Student: Which surface of the target does this antibody Fv cover?

Tutor: Mainly the C-terminal helix of a FIMAH domain-containing protein from Bacillaceae, along with the edges of neighboring helices. All structures and outcomes here come from comparing computed models of the complex, not from measurements.

Student: The target sequence is: MKVLVEDFEEAGEFTSDNAAHSLNMHLTAVERFENQEAAEKVINHMNSFKLLLDQQKDNELISENAYETLQSASDILIDQWE

The starting antibody is: VH: QVQLVQSGAEVKKPGSSVKVSCKASGGSISNSAISWVRQAPGQGLEWMGWIILSDGRTNYAQKFQGRVIITADESSNTAYMELNSLKSEDTAVYYCAKAIDRKGTGPHYSPTLGLAIWGQGTMVTVSS VL: DIVLTQTPLSLPVSLGDQASISCRSSQSMVLGGKKDLLHWYLQKPGQSPKLLIYKASKRFSGVPDRFSGSGSGTDFTLKISRVEAEDLGVYFCSQPNYLGVLTFGAGTKLELK

Structure prediction before any mutation:
């Protein structure tokens, strides 16, 4: 997930460095819960991540391509933990 | 339990378009994902795309990108698949299928959890 | 996109036999989660496909316990412990890539000898 965000940032798919940084900070927290095998917290924080993606799309901070890819990867991660 | 009923068989000429409907009964599909899958005679299953009804987000197989349009009408509990510029190779049975809904907190749609409920199929024949 | 390779393409059996069907993915799609999103379907002649196994090993509602799924990463197996006549048909595996693009295997026909 974080690699995807970084790749999209390098490709210019965010309008500001803060948009990509906010996503990566959230994913760092998710990684801690993954390492703890805390499935409920992983799922809840990934749902929050999906809401952050929605907010960035609504504010034109993220491209449609990056938005759709990250939303799909988020759903896959959630379903792998449920 | 949700059931999916598709529109009837169609015979089309090359270059035309077809629009197949998929109506749900026994429950709402507003919070669900619907996939379209086709099967040519004697062949395997081929995924065409999905739609998430609540927000209209779609994903299309690259093979069909530019020819397929998947839409939905939440008020009629119906999904649609339109395939344009038909060729003889498009002769197939077209299925709609509802993915398993995610349980727990957050959005219930999940287009990737497995296709639990299938329509009866719609035969589309493309011949000159 | 993922390529799913099923083997064998045809599996002749006698009723009561154990059957085993393989599905191999061209790459692993695990994103750090616990379970693969690999699913198995059965299509009987003249019918729509039906979901048997989802997330590699979970039996869908109403599926008999003689069906079991296993595997992870790139190698997956569907087993039928004792084949019954109602089990005959074509078995498909399916998996999404991380973009949500679904792929089906070519199918394995389970048929009587």
């Amino acid at each position: 997930m974080k690699v995807l965000v970084e790749d999209f940032e390098e490709a210019g798919e965010f309008t500001s460095d803060n948009a990509a940084h906010s996503l990566n900070m959230h994913l760092t927290a998710v990684e801690r819960f993954e390492n703890q095998e805390a499935a409920e917290k992983v799922i809840n924080h990934m749902n929050s991540f999906k809401l952050l993606l929605d907010q960035q799309k609504d504010n034109e901070l993220i491209s449609e391509n990056a938005y759709e890819t990250l939303q799909s990867a988020s759903d896959i991660l959630i379903d792998q933990w449920e | 339990q949700v059931q999916l009923v598709q529109s009837g068989a169609e015979v089309k000429k090359p270059g035309s378009s077809v629009k197949v409907s998929c109506k749900a009964s026994g429950g709402s599909i507003s919070n669900s994902a619907i996939s379209w899958v086709r099967q040519a005679p004697g062949q395997g299953l081929e995924w065409m795309g999905w739609i998430i009804l609540s927000d209209g987000r779609t994903n299309y197989a690259q093979k069909f990108q530019g020819r397929v349009i998947i839409t939905a009408d939440e008020s009629s509990n119906t999904a649609y698949m339109e395939l344009n510029s038909l060729k003889s190779e498009d002769t197939a049975v077209y299925y709609c299928a509802k993915a398993i809904d995610r349980k727990g907190t957050g959005p219930h749609y999940s287009p990737t959890l497995g296709l639990a409920i299938w329509g009866q199929g719609t035969m589309v024949t493309v011949s000159s | 996109d993922i390529v799913l390779t099923q083997t064998p393409l045809s599996l002749p059996v006698s009723l009561g036999d154990q059957a085993s069907i393989s599905c191999r993915s061209s790459q692993s799609m695990v994103l750090g989660g616990k379970k693969d999103l690999l699913h198995w379907y059965l299509q009987k002649p003249g019918q729509s496909p039906k979901l048997l196994i989802y997330k590699a090993s979970k039996r869908f509602s109403g599926v008999p316990d003689r069906f079991s799924g296993s595997g992870s990463g790139t190698d997956f197996t569907l087993k039928i412990s004792r084949v019954e006549a109602e089990d005959l048909g074509v078995y498909f595996c399916s998996q999404p890539n991380y973009l949500g693009v679904l792929t089906f295997g070519a199918g394995t026909k389970l048929e009587l000898k």

How do they meet?

Tutor: Numbering runs sequentially along each chain, and antibody residues carry VH or VL. From CDR-H3, VH Arg102 forms salt bridges with target Asp75 and Asp79. CDR-L1 makes backbone hydrogen bonds to target Gln80 and Trp81, while VL Leu31 and VL Leu37 rest against target Ile76. CDR-L3 lies along target Thr69, Ser72 and Ala73. This design is our reference until a variant improves on it.

Student: True or false: VH Arg57→His would favor binding.

Tutor: False; it is predicted to disfavor binding. This CDR-H2 arginine sits near target Lys50, so removing its positive charge might seem helpful. With histidine, however, the antibody cannot be placed reliably, leaving no contacts to explain the loss.

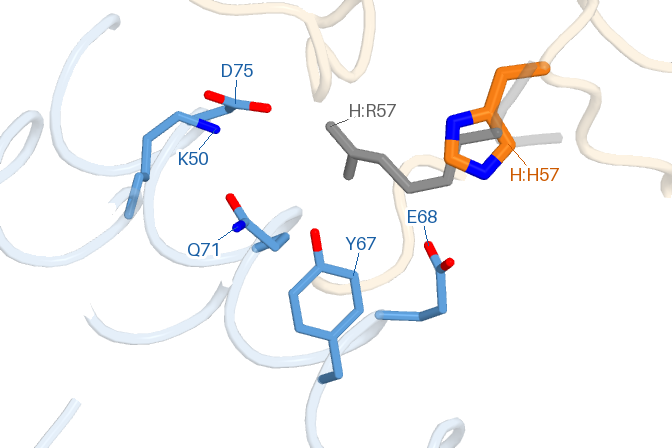
VH Arg57→His near target Lys50, Glu68 and Asp75, with the old side chain gray, the new one orange and target residues blue. The close-ups each come from a single predicted structure, whose polar contacts are dashed; the discussion ignores those that don't recur across predictions.

Student: Which direction does affinity move with VL Gly33→Asn?

Tutor: Downward, in the prediction. The glycine's backbone, in CDR-L1, hydrogen-bonds to target Gln80. The variant's binding position is uncertain, so it is only an inference that this turn needs glycine's conformational freedom.

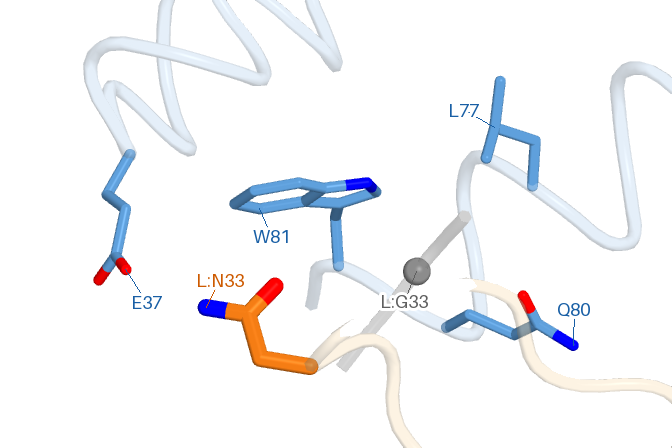
VL Gly33→Asn, laid onto the earlier design's pose, with target Glu37, Gln80 and Trp81.

Student: With VL Gly100→Ala, is binding tightened or loosened?

Tutor: Tightened, by the look of the model. This CDR-L3 position trades a backbone hydrogen bond to target Ser72 for packing against target Ile76. VL Pro96 also reaches that isoleucine, and VH Arg57 meets target Gln71. The added methyl probably helps cover a hydrophobic patch. This variant becomes the reference.

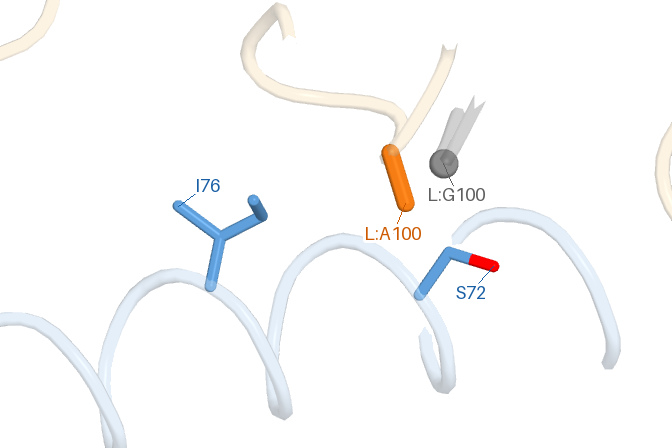
VL Gly100→Ala with target Ser72 and Ile76.

Student: Does VH Pro107→Asp weaken or strengthen binding?

Tutor: It weakens predicted binding. The CDR-H3 proline leans on target Lys50, and aspartate forms a salt bridge there instead, while VH Arg57 loses its packing against target Glu68. An exposed charge pair may be worth less than the shape proline gives the loop.

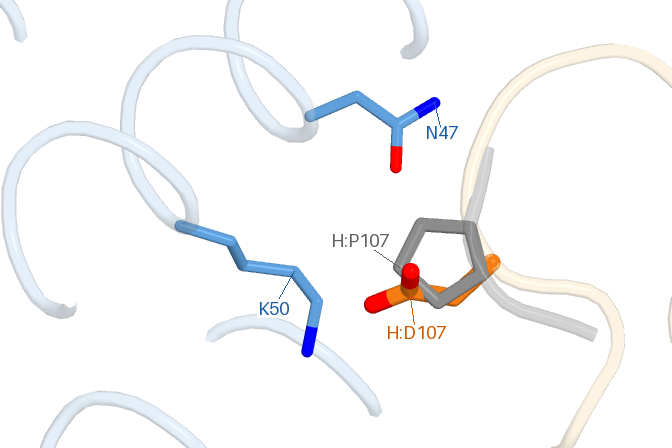
VH Pro107→Asp with target Asn47 and Lys50.

Student: True or false: relative to the reference, VH Arg57→Val would favor binding.

Tutor: False; the model disfavors it. In the current reference, the arginine touches target Glu68 and Gln71, hydrogen-bonds to Ser72 and pairs with Asp75. Valine makes no lasting contact, and VH Tyr109 loses its hydrogen bond to target Lys50. Despite gains in VL contacts, arginine's reach and charge appear to be missed.

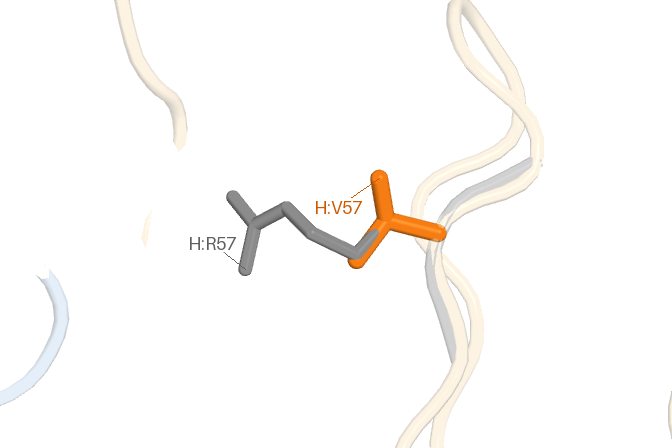
VH Arg57→Val, with the old binder laid onto the new pose and no target residue close enough to draw.

Student: Which way does affinity go with VH Lys103→Arg plus VH Pro107→Ala?

Tutor: Downward, as computed. Either residue at VH 103 only grazes target Glu82, while alanine gives up most of proline's contact with target Lys50. VH Tyr109 loses its bond to that lysine, and VH Ser110 shifts its hydrogen bonding from target Asp79 to Ser72 and Asp75. Losing proline may again matter, but the swaps aren't separated.

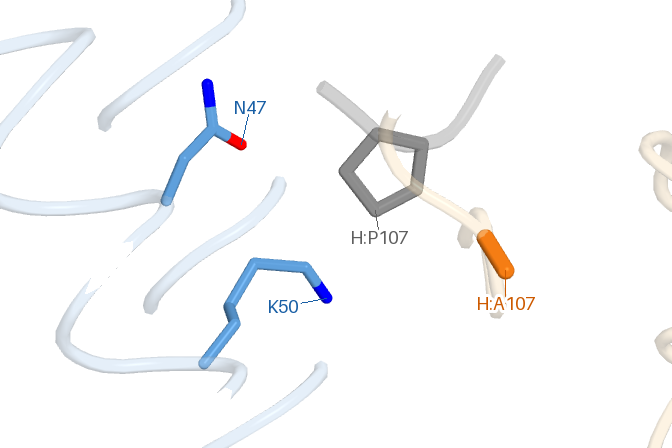
VH Pro107→Ala with target Asn47 and Lys50.

Student: With VL Val30→Leu and VL Tyr98→Phe, is binding tightened or loosened?

Tutor: Tightened, according to the prediction, and both swaps enter the reference. VL 30 only brushes target Gln80 before and after. Where tyrosine skimmed the helix, phenylalanine packs against target Ile76 and its backbone bonds to Ser72, plausibly a better fit to that nonpolar patch. Elsewhere, VH Arg102 gains packing on target Asp75 and VH His108 a backbone bond to target Lys50, while VH Arg57 leaves target Glu68 and Gln71. Neither swap can be credited alone.

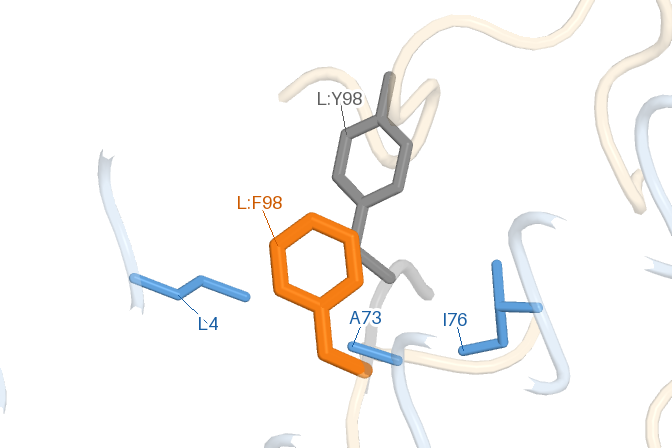
VL Tyr98→Phe with target Leu4, Ala73 and Ile76.

Student: Does VL Gly32→Ser weaken or strengthen binding?

Tutor: It weakens it in the model. Glycine's backbone bonds to target Trp81, whereas serine hydrogen-bonds to both Trp81 and Glu34. Across the interface, though, VH His108 loses target Lys50 and Gln71, and VH Arg102 stops packing against target Asp75. Making room for a side chain in this CDR-L1 turn may shift the whole antibody.

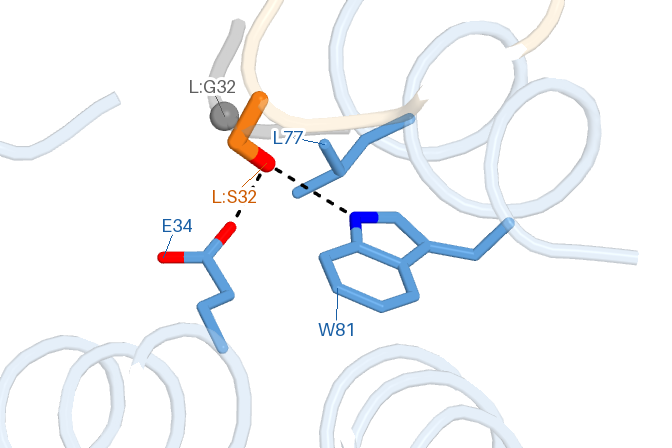
VL Gly32→Ser with target Glu34, Leu77 and Trp81.

Student: True or false: VH Tyr109→Pro together with VL Gly32→Ser would favor binding.

Tutor: False; predicted binding is far worse. The tyrosine lightly touched target Asp75, and proline finds no stable partner. Serine again bonds to target Glu34 and Trp81, with the same CDR-H3 losses. Since serine alone costs less, proline probably adds harm, perhaps by constraining the CDR-H3 backbone.

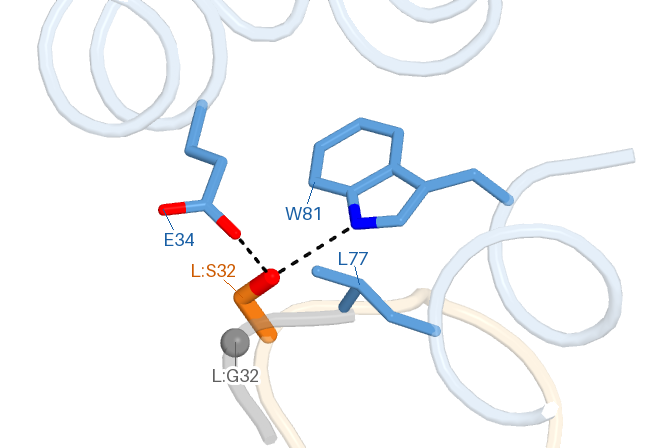
VL Gly32→Ser in the paired variant, with target Glu34, Leu77 and Trp81.

Student: Which direction does affinity move with VL Gly32→Ser and VL Gly33→Lys?

Tutor: Sharply downward, by prediction. Serine bonds to target Glu34, Trp81 and Gln80, but lysine forfeits glycine's backbone bond to Gln80 and scarcely reaches target Asn35. VH His108 again loses contacts. The drop exceeds serine's alone, suggesting that both glycines help shape the turn.

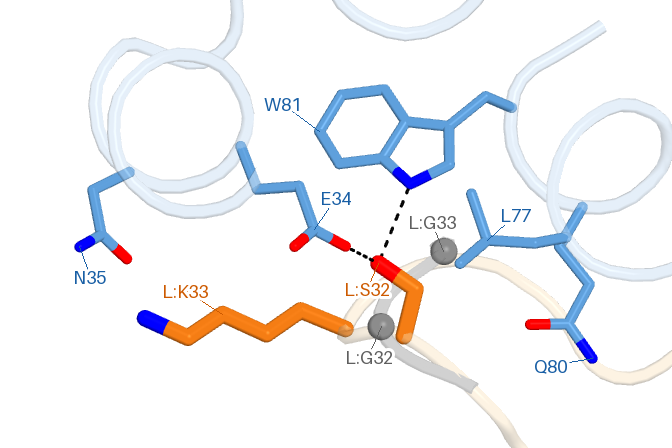
VL Gly32→Ser and VL Gly33→Lys with target Glu34, Asn35, Gln80 and Trp81.

Student: With VH Gly104→Thr and VL Leu99→Lys, is binding tightened or loosened?

Tutor: Tightened, as modelled, so this pair joins the reference. VH Gly104 had no persistent contact, whereas threonine hydrogen-bonds to target Glu82. The lysine keeps leucine's packing against target Thr69 and adds a hydrogen bond to Asn65. New polar contacts at opposite ends of the helix seem to outweigh VL Phe98 letting go of target Ser72 and Ile76, though each swap's share is unknown.

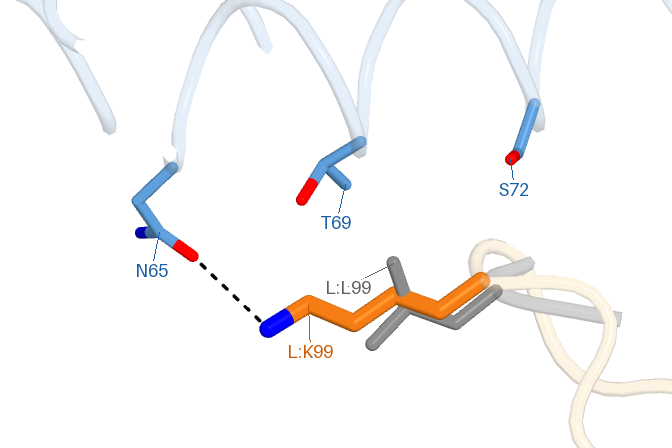
VL Leu99→Lys with target Asn65, Thr69 and Ser72.

Student: Does VL Lys99→Tyr weaken or strengthen binding?

Tutor: It is expected to weaken it greatly. Tyrosine still lies against target Thr69, but the bond to Asn65 disappears, as does the backbone bond between VL Phe98 and target Ala73. A slender, flexible chain with a polar tip apparently suits this spot better than a rigid ring.

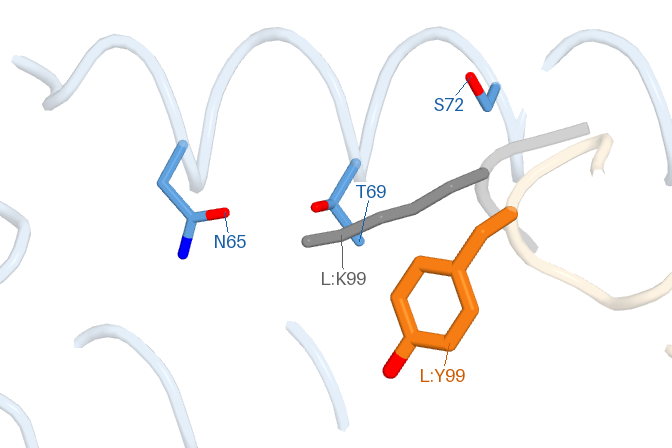
VL Lys99→Tyr with target Asn65, Thr69 and Ser72.

Student: True or false: VH Thr112→Arg would favor binding.

Tutor: False; the prediction strongly disfavors it. This CDR-H3 threonine both touches target Ile76 and hydrogen-bonds to Asp79. Arginine keeps only the packing and forms no salt bridge, despite the acids nearby. CDR-L1 also loses contacts with target Met1, Leu77 and Trp81, suggesting that the extra bulk disturbs the wider fit.

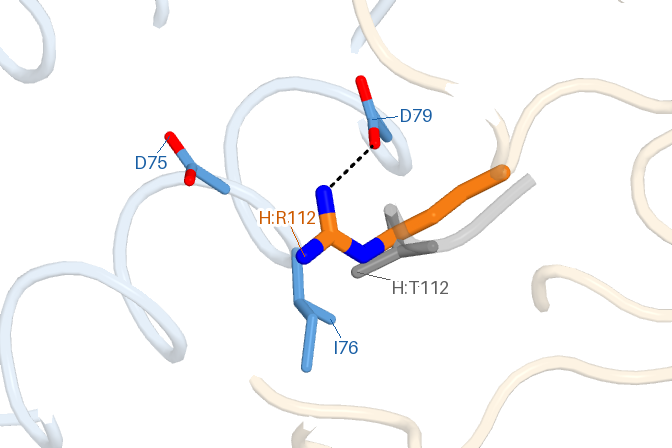
VH Thr112→Arg with target Asp75, Ile76 and Asp79.

Student: Where does affinity move with VL Leu31→Ile?

Tutor: Downward, in the model. Isoleucine retains the packing against target Ala73, Ile76 and Leu77 and the backbone bond to Gln80, but no longer reaches Met1. VH Lys103 gains a backbone bond to target Glu82 without rescuing the variant. Branching closer to the backbone probably fills this hydrophobic site less well.

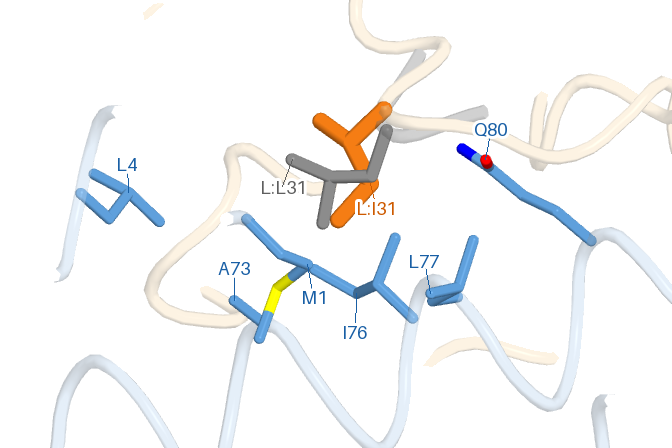
VL Leu31→Ile with target Met1, Ala73, Ile76 and Leu77.

Student: With VL Gly32→Val, is binding tightened or loosened?

Tutor: Much loosened, by the look of the prediction. The backbone bond to target Trp81 goes, and valine makes only glancing contact with Leu77 and Gln80. VL Leu31 slips off target Met1 and Ala73, and VL Lys34 stops packing against target Glu37. A branched side chain seems to disrupt this turn more than serine does.

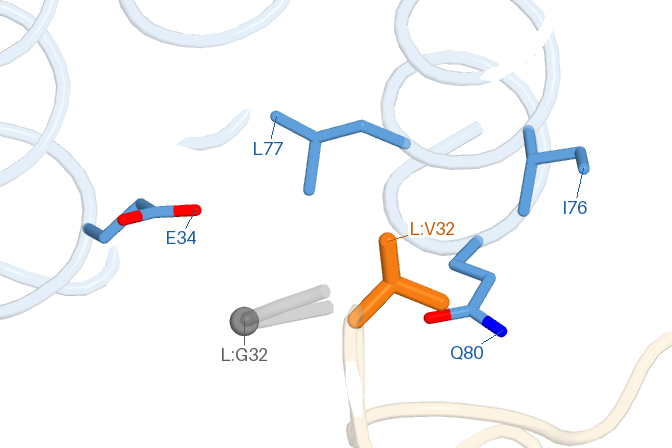
VL Gly32→Val with target Glu34, Leu77 and Gln80.

Student: Does VL Leu37→Arg weaken or strengthen binding?

Tutor: It weakens computed binding severely. This CDR-L1 leucine nestles against target Ile76, Asp79 and Gln80. The arginine variant yields no trustworthy arrangement, so its contacts are unknown, but a long, charged side chain is plausibly hard to bury there.

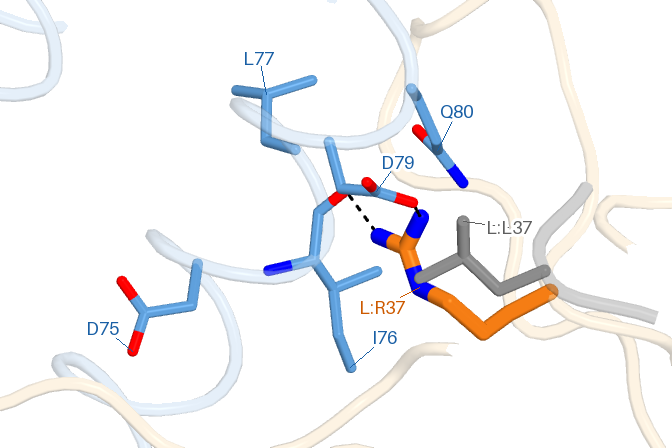
VL Leu37→Arg with target Ile76, Asp79 and Gln80.

Student: True or false: VL Gly32→Ser with VL Lys99→Tyr would favor binding.

Tutor: False; it is predicted to bind far less well. Serine replaces glycine's backbone bond with hydrogen bonds and packing at target Glu34 and Trp81, while tyrosine keeps target Thr69 but loses Asn65. VL Leu31 and VL Gly33 also shed contacts. Each swap was unfavorable alone, and pairing them brings no rescue, even though VH Arg57 gains a salt bridge to target Asp75.

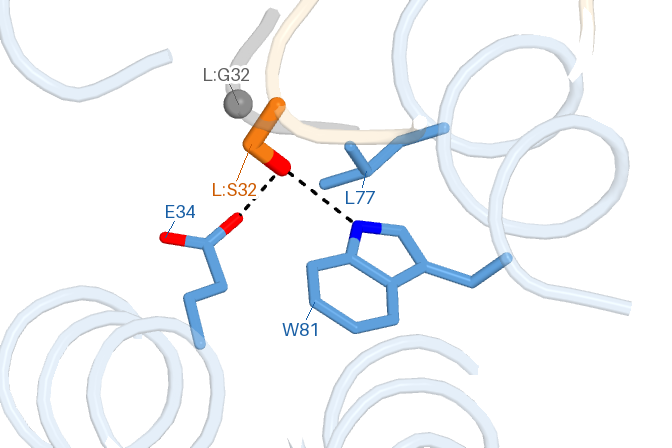
VL Gly32→Ser with target Glu34, Leu77 and Trp81 around it.

Student: Which design comes out best overall?

Tutor: The one carrying VH Gly104→Thr with VL Val30→Leu, Tyr98→Phe, Leu99→Lys and Gly100→Ala. It is predicted to bind far better than the start, and its interface is modelled with confidence.

Its sequence is: VH: QVQLVQSGAEVKKPGSSVKVSCKASGGSISNSAISWVRQAPGQGLEWMGWIILSDGRTNYAQKFQGRVIITADESSNTAYMELNSLKSEDTAVYYCAKAIDRKTTGPHYSPTLGLAIWGQGTMVTVSS VL: DIVLTQTPLSLPVSLGDQASISCRSSQSMLLGGKKDLLHWYLQKPGQSPKLLIYKASKRFSGVPDRFSGSGSGTDFTLKISRVEAEDLGVYFCSQPNFKAVLTFGAGTKLELK

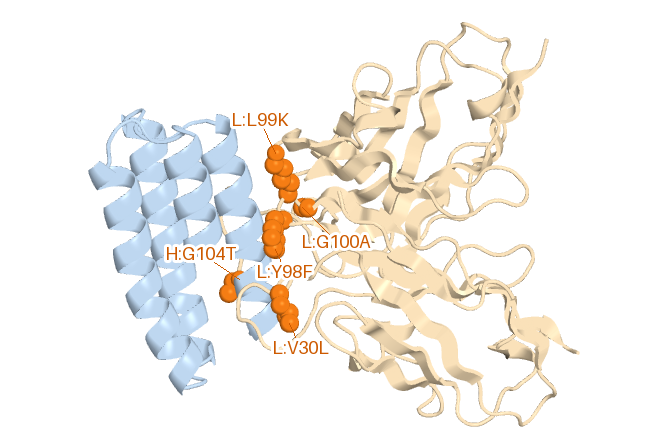
The final complex, with the target pale blue, the binder pale orange and side chains that differ from the start as orange spheres.

Student: So what does this target want from a binder?

Tutor: The predictions favor a close nonpolar cover around target Ile76, with leucines at VL 31 and VL 37, and alanine over glycine at VL 100. Beside them, VL Phe98 meets target Leu4 and Ala73. They also favor glycines at VL 32 and VL 33, where the backbone itself holds target Gln80 and Trp81.

Around that core, the preferred design uses well-placed polar groups: VH Arg102 against target Asp75 and Asp79, compact VH Thr112 at Asp79, VH Ser110 at target Ser72, and VH His108 at target Lys50 and Glu68. VH Thr104 and VL Lys99 reach target Glu82 and Asn65 at either end.

The models argue against side chains in the glycine turn, arginine at VL 37 or VH 112, tyrosine at VL 99, and probably removing or adding prolines in CDR-H3. A new hydrogen bond or salt bridge can come with weaker predicted binding, so judge each swap by what happens across the whole interface.